The target was a PRD domain-containing protein from Eubacteriales, and the sequence used may be only one domain of it. The site was a mostly helical surface with an adjoining loop, where aromatic side chains lay among acidic and basic ones.

Target sequence: MVVLAFFVFFFRKKRGIWLGNFIVRRILNNNAFVSTDEQGQEIVVMGKGIVFQKSAGDRVPFARAEQVFQLSQENTSRFQELIARIPMNYMVLSEKIIQMAEDKLGKKLDESIYITITDHIYSAVQRYQNGLVIRNTMRWEIQRYYPDEYAVGLQAAQIIREALSVSFAEDEAAFMALHFVNAETGIEIGQMYEVTELIHAICDLVHQHFQMDFDTTSMAYYRFLTHVKFFAQRLMLGTYYEDDDSELLDAVRSKHPEAYACTQKIAAYIAKTRGQKLGEEEELYLTVHIARVAKS

Starting design, an 85-residue minibinder: MSLRQLADKISVAMRALRRADRDDDTSRDVIDMHIDRLRNLLFVFFVKAKQENNPEALRLHHRVKRVFKSFVKRVLEDDDDDDDQ

Here is the predicted structure of the unmutated complex.
Amino acid sequence: MVVLAFFVFFFRKKRGIWLGNFIVRRILNNNAFVSTDEQGQEIVVMGKGIVFQKSAGDRVPFARAEQVFQLSQENTSRFQELIARIPMNYMVLSEKIIQMAEDKLGKKLDESIYITITDHIYSAVQRYQNGLVIRNTMRWEIQRYYPDEYAVGLQAAQIIREALSVSFAEDEAAFMALHFVNAETGIEIGQMYEVTELIHAICDLVHQHFQMDFDTTSMAYYRFLTHVKFFAQRLMLGTYYEDDDSELLDAVRSKHPEAYACTQKIAAYIAKTRGQKLGEEEELYLTVHIARVAKS
Amino acid sequence: MSLRQLADKISVAMRALRRADRDDDTSRDVIDMHIDRLRNLLFVFFVKAKQENNPEALRLHHRVKRVFKSFVKRVLEDDDDDDDQ
């Protein structure tokens, strides 16, 4: 299905069926070459043995292509370098995983995931085959705060197991989830440890302030966690609005004084640990979400 | 992500919020989730517009944010009415 969908997507524009040829611009390996689309933009064309007895300038029928990729100019060189050094089956596997992830998450993932997740899978399989196991020290936090991405990561690991006979530990689901979060949000994977620690600290401050356990199945918790994740992402950007929201904040502060007190503890924590000041808008929304989750 | 792509996402998110708000059957939880998403997109757009020193983008952001803030004020005032029961 994935292979057929790519063929239909790329070949539909010329005469309605599989007529025409790619022109080989540069060979990457036995199974892949660079060509161009009708606008002159580079594409990578893949198929088993597709460059057999071919050279630059030669023609390859559209029907021979099993996959065709076109990435942005920023990513094209990195993608071509990856394709040149890895076996083709990893790209097929990554495409299947990415399509499954987009379907399950209901989101389009940034194209860079074709590079990052493929490189990760290849490296992870190499480590596994050499008996090396890498633990993810954030697995619990990822499972707790990014449960959808973690679940998709478990499915990705199962797809790899079925294709390559590799039985990854659950830590691999966490590593896969980090790639999905990166592709959704732009947060660098190296920053994810900082993000999950911040989410955890905020949740812990709310827990301690109200002496409550969260009902992790409730909509109020889901909304609160969603807000805290966005808040943490904004903090990674290192700035805040310098606008005047004092009227709305005053109203919210008066209505929810305990939630506001909790917000002030969070603000103090962030000032102490990160040197960052919260704007009035951030205090406003934090207070509203804390009030709702504490009430439920 | 470019300013153009962010602006497109903001436009889609604004339309979704307005549609959800117009539907009397939409839960407050759904409205709040749309507000959170749109707020985050506006902030990311703001940061990128500042980084690029783009005054036209900053003016656009200001206009959209004012409309958004007026909407949020109405939603928060409706919450006050709900608590009177």

Nothing here was measured: the structures and all effects on binding came from a prediction model and should be read as plausible guesses. The binder met the target mainly through its helices 2 and 3. Each mutant was made from the baseline, meaning the best design up to that point, and compared with it.

Binder Asp36 to His, in helix 2, was disfavored by the calculation. The aspartate had hydrogen-bonded to target His227 and His289 and rested against Phe230. Histidine still touched His227 and Phe230 but made neither hydrogen bond, and among other shifts the salt bridge from binder Asp32 to target Arg292 disappeared. The ring probably offered too little in return for the polar contacts it cost. Asp36 stayed.

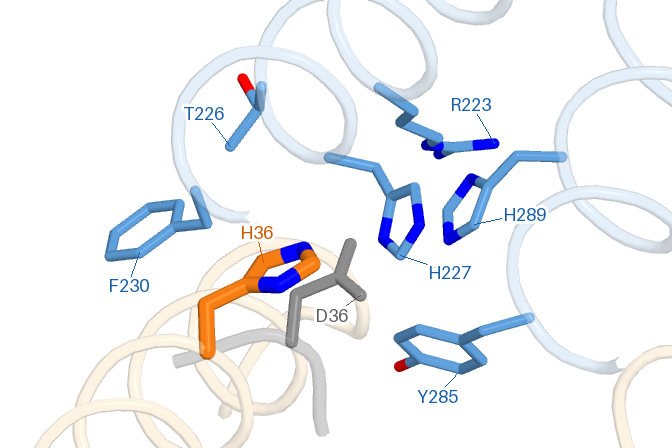
Binder Asp36 to His, with the old side chain in gray, the new one in orange, and target residues including His227, Phe230 and His289 in blue. Throughout, dashed lines are the polar contacts of just the one model drawn; the text goes by what most predictions agree on, which may be fewer bonds.

Asp79 to Glu, in binder helix 3, made no appreciable difference. Either acid formed a salt bridge with target Arg292, suggesting that this pairing tolerated an extra methylene group without profiting from it. The mutation was not kept.

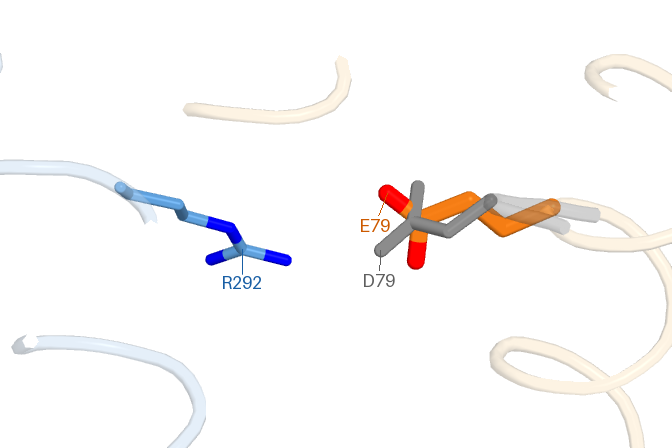
Binder Asp79 to Glu beside target Arg292.

The calculation strongly disfavored Lys65 to Glu, also in binder helix 3. Lysine had lain against target Tyr241 and formed salt bridges with Asp243 and Glu281. The mutant could not be placed reliably on the target, so its contacts were unknown. Repulsion was a likely cause, since a negative charge had replaced a positive one next to acidic partners. The baseline was unchanged.

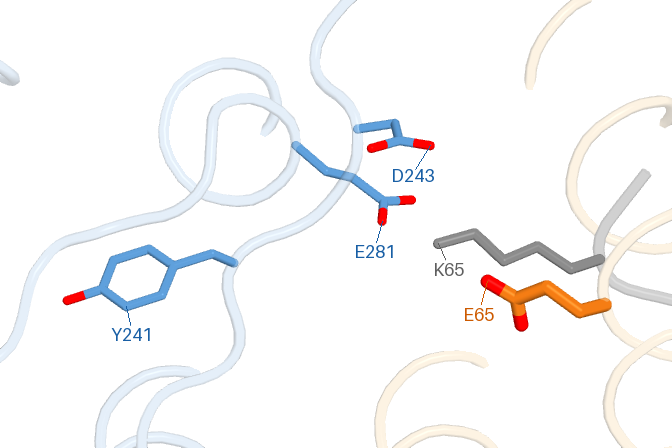
Binder Lys65 to Glu with target Tyr241, Asp243 and Glu281.

Changing binder Asp29 to Glu, in helix 2, was disfavored, and the mutant was set aside. Aspartate had sat against target Met219 and Arg223, whereas glutamate only grazed them. Farther away, binder Asp83 lost its salt bridge to target Lys255, while binder Val47 gained contact with target Thr239. With the charge unchanged, a looser fit may have been responsible.

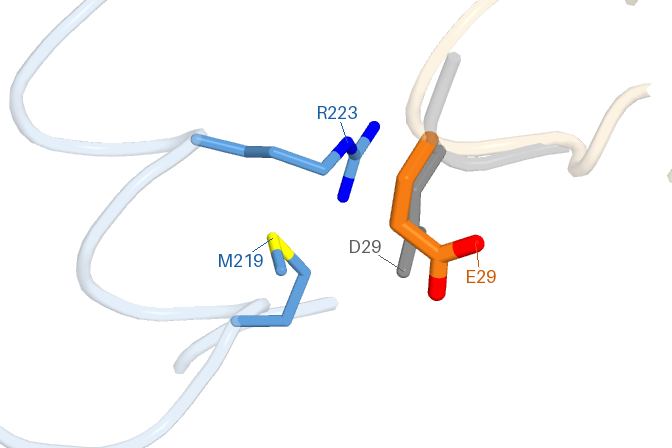
Binder Asp29 to Glu near target Met219 and Arg223.

Asn40 to Ser, in binder helix 2, was heavily disfavored. Asparagine had touched target Phe230 and hydrogen-bonded to Arg234. Serine kept the Phe230 contact but lost the bond, presumably for lack of reach. Its neighbors also slipped, binder Asp36 away from target Phe230 and binder Phe43 away from target Tyr240, so the longer polar side chain may have helped seat this stretch of helix. The mutation was discarded.

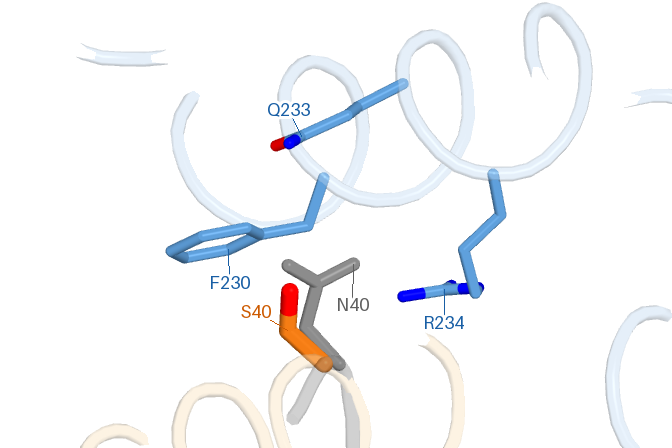
Binder Asn40 to Ser facing target Phe230, Gln233 and Arg234.

The calculation was indifferent to binder Asp29 to Tyr. Tyrosine preserved the contacts with target Met219 and Arg223 and also reached Ala220. Alongside the glutamate result, this suggested that staying against that surface mattered more than carrying a negative charge. Asp29 remained in the baseline.

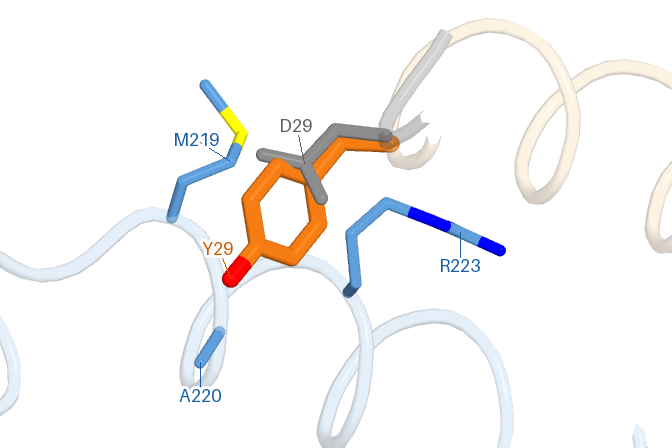
Binder Asp29 to Tyr with target Met219, Ala220 and Arg223.

Binder Lys65 to Arg was favored by the calculation and became the baseline. Like lysine, arginine lay against target Tyr241 and paired with Asp243 and Glu281. It also formed a salt bridge with target Asp244, while binder Lys69 lost one with target Asp245. The Asp244 pairing did not persist in later models, so the benefit may have come more generally from the broad, flat guanidinium group, which suits a cluster of carboxylates beside an aromatic ring.

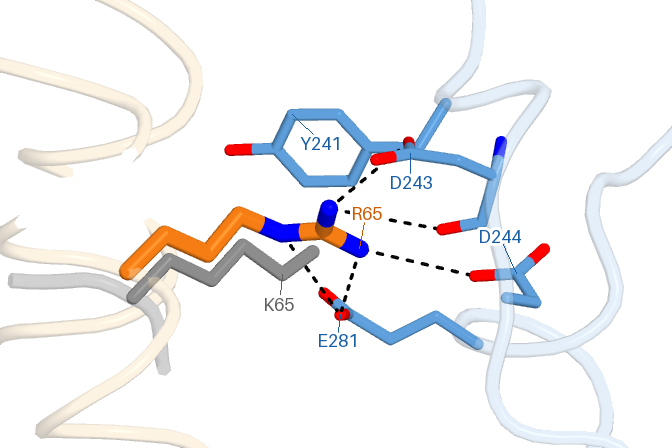
Binder Lys65 to Arg among target Tyr241, Asp243, Asp244 and Glu281.

Phe43 to Met, in binder helix 2, was disfavored by a wide margin. The phenyl ring had nestled among target Arg234, Leu237, Thr239, Tyr240 and Tyr241, where a helix ran into the loop. Methionine touched only the tyrosines. Hydrogen bonds from binder Asp36 to target His227 and from binder Asn40 to target Arg234 also vanished. A flexible hydrophobic chain apparently could not replace the rigid ring as an anchor, and Phe43 was retained.

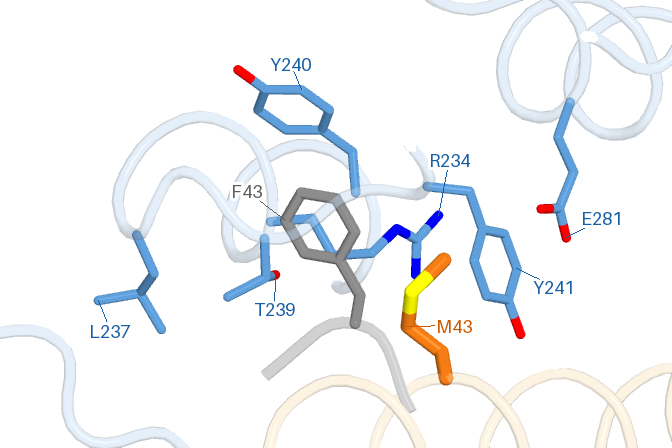
Binder Phe43 to Met with target residues including Arg234, Leu237, Tyr240 and Tyr241.

A mutant combining binder Arg28 to Leu and Asn40 to His in helix 2 with Phe68 to Trp in helix 3 was favored. Arg28 had placed a positive charge near target Arg292, and leucine removed it without making any lasting contact. His40 kept asparagine's contact with target Phe230 and its hydrogen bond to Arg234, and added packing and a hydrogen bond with Gln233. Where Phe68 had only brushed target Tyr285, tryptophan lay against both Tyr285 and Glu281.

Elsewhere, binder Arg37 gained contact with target Phe230, while binder Asp36 lost its hydrogen bond to target His289 and binder Asp83 its salt bridge to target Lys295. Reduced repulsion, added hydrogen bonding and fuller packing were all plausible contributors, but no mutation was tested alone. All three entered the baseline.

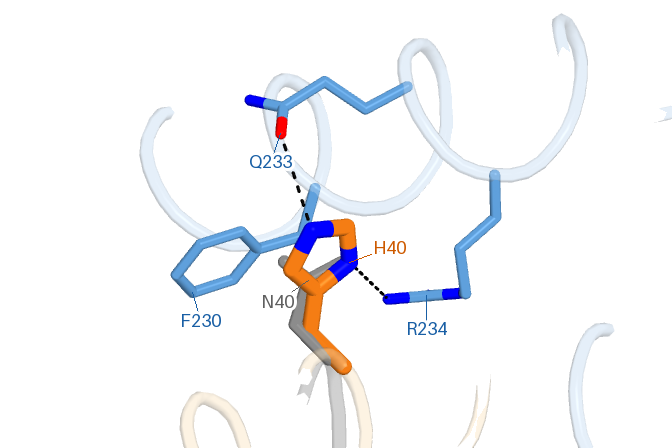
Binder Asn40 to His facing target Phe230, Gln233 and Arg234.

Together, binder Asp32 to Met and Asp36 to Lys in helix 2 and Asp79 to His in helix 3 were strongly disfavored. In the baseline, Asp32 had formed salt bridges with target Arg223 and Arg292, Asp36 had hydrogen-bonded to target His227, and Asp79 had no consistent partner in that model. The mutant yielded no trustworthy arrangement of the complex. Removing acids and adding a lysine opposite a basic surface probably spoiled the charge match, although the blame could not be divided. None was kept.

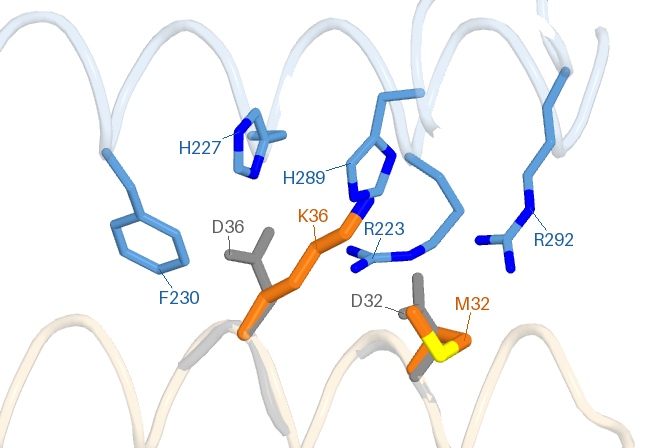
Binder Asp36 to Lys and Asp32 to Met, laid onto the earlier design's pose, with target Arg223, His227, Phe230, His289 and Arg292.

Replacing the helix 3 arginine, binder Arg65 to Ser, was sharply disfavored. Arginine had packed against and hydrogen-bonded to target Tyr241 while pairing with Asp243 and Glu281. Serine held no regular contact, and binder Arg39 stopped packing against target Glu281 and Tyr285. New contacts elsewhere evidently did not compensate. The position seemed to need both length and positive charge, and Arg65 stayed.

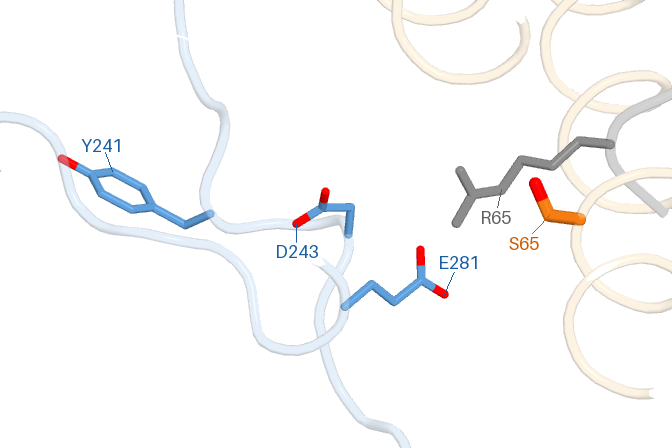
Binder Arg65 to Ser near target Tyr241, Asp243 and Glu281.

The calculation favored Phe46 to Trp, in binder helix 2, and this mutant became the baseline. Phenylalanine had touched only target Tyr241, whereas tryptophan extended across Thr239, Tyr240 and Tyr241. The larger indole probably helped by covering more of the loop while leaving the other contacts intact.

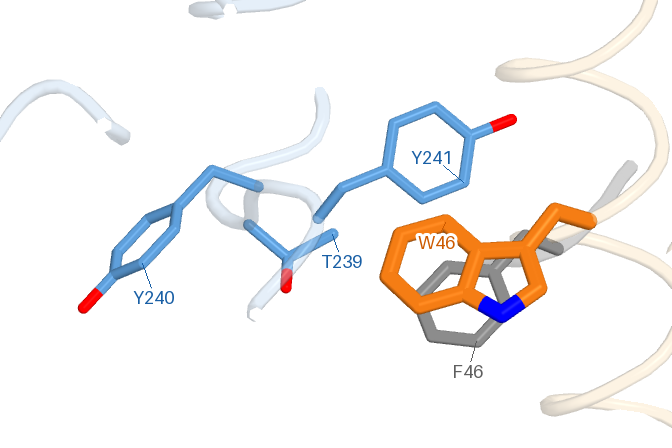
Binder Phe46 to Trp alongside target Thr239, Tyr240 and Tyr241.

The same substitution about one turn away, binder Phe43 to Trp, was strongly disfavored and was dropped. Tryptophan kept the contacts with target Arg234, Leu237, Thr239 and Tyr241, including the backbone hydrogen bond to Tyr241, but lost Tyr240. Binder Trp46 also lost touch with target Thr239. These modest changes did not fully explain so large a penalty, though with the methionine result they suggested a space closely matched to phenylalanine.

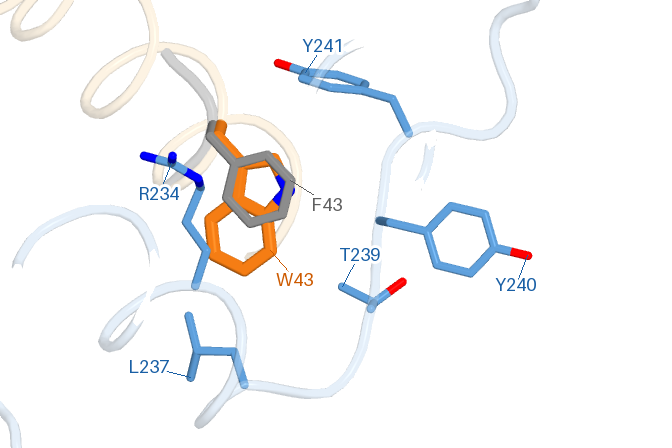
Binder Phe43 to Trp among target Arg234, Leu237, Thr239, Tyr240 and Tyr241.

Binder Asp36 to Met came out about level with the baseline and was not adopted. Methionine gave up aspartate's hydrogen bond to target His227, still touched His227 and Phe230, and spread onto Arg223, Thr226 and His289. Binder Met33 also gained contact with target Thr226. Broader packing may have repaid the lost polar contact, as histidine at this position had apparently failed to do in the starting design.

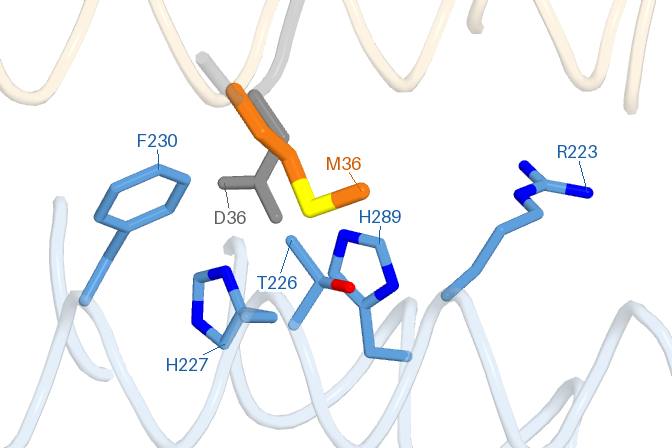
Binder Asp36 to Met with target Arg223, Thr226, His227, Phe230 and His289.

The best design overall carried Arg28 to Leu, Asn40 to His, Phe46 to Trp, Lys65 to Arg and Phe68 to Trp. The calculation strongly favored it over the starting design, and its interface was predicted with confidence.

Final sequence: MSLRQLADKISVAMRALRRADRDDDTSLDVIDMHIDRLRHLLFVFWVKAKQENNPEALRLHHRVRRVWKSFVKRVLEDDDDDDDQ

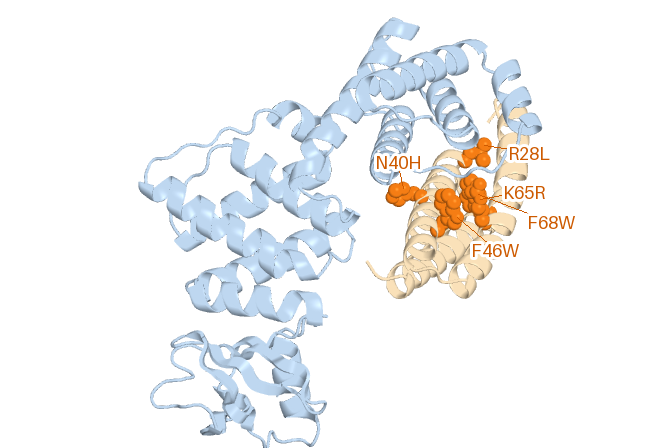
The whole final complex, with the target in pale blue, the binder in pale orange, and side chains that differ from the start as orange spheres.

Against this target, the predictions favored well-fitted aromatic side chains on the loop from Thr239 to Tyr241. Binder position 43 did best with phenylalanine, and both methionine and tryptophan were choices to avoid there, while position 46 benefited from tryptophan. At binder position 65 they favored a long, positive side chain, arginine above lysine, facing target Tyr241, Asp243 and Glu281, and they heavily penalized glutamate or serine. Binder position 40 appeared to need a polar side chain able to reach target Arg234, as asparagine and histidine did and serine did not. The gain with His40 was established only in company with Leu28 and Trp68.

Opposite target Arg223, His227 and Arg292, the predictions favored keeping the binder's acids at positions 32, 36 and 79 over replacing them together with neutral or positive residues. Individually, position 36 tolerated methionine but not histidine, position 79 accepted either acid, and position 29 accepted tyrosine but not glutamate. Overall, the predictions favored complementary charge on both the acidic and basic parts of the site, with extra bulk only where it extended the packing without displacing a neighbor.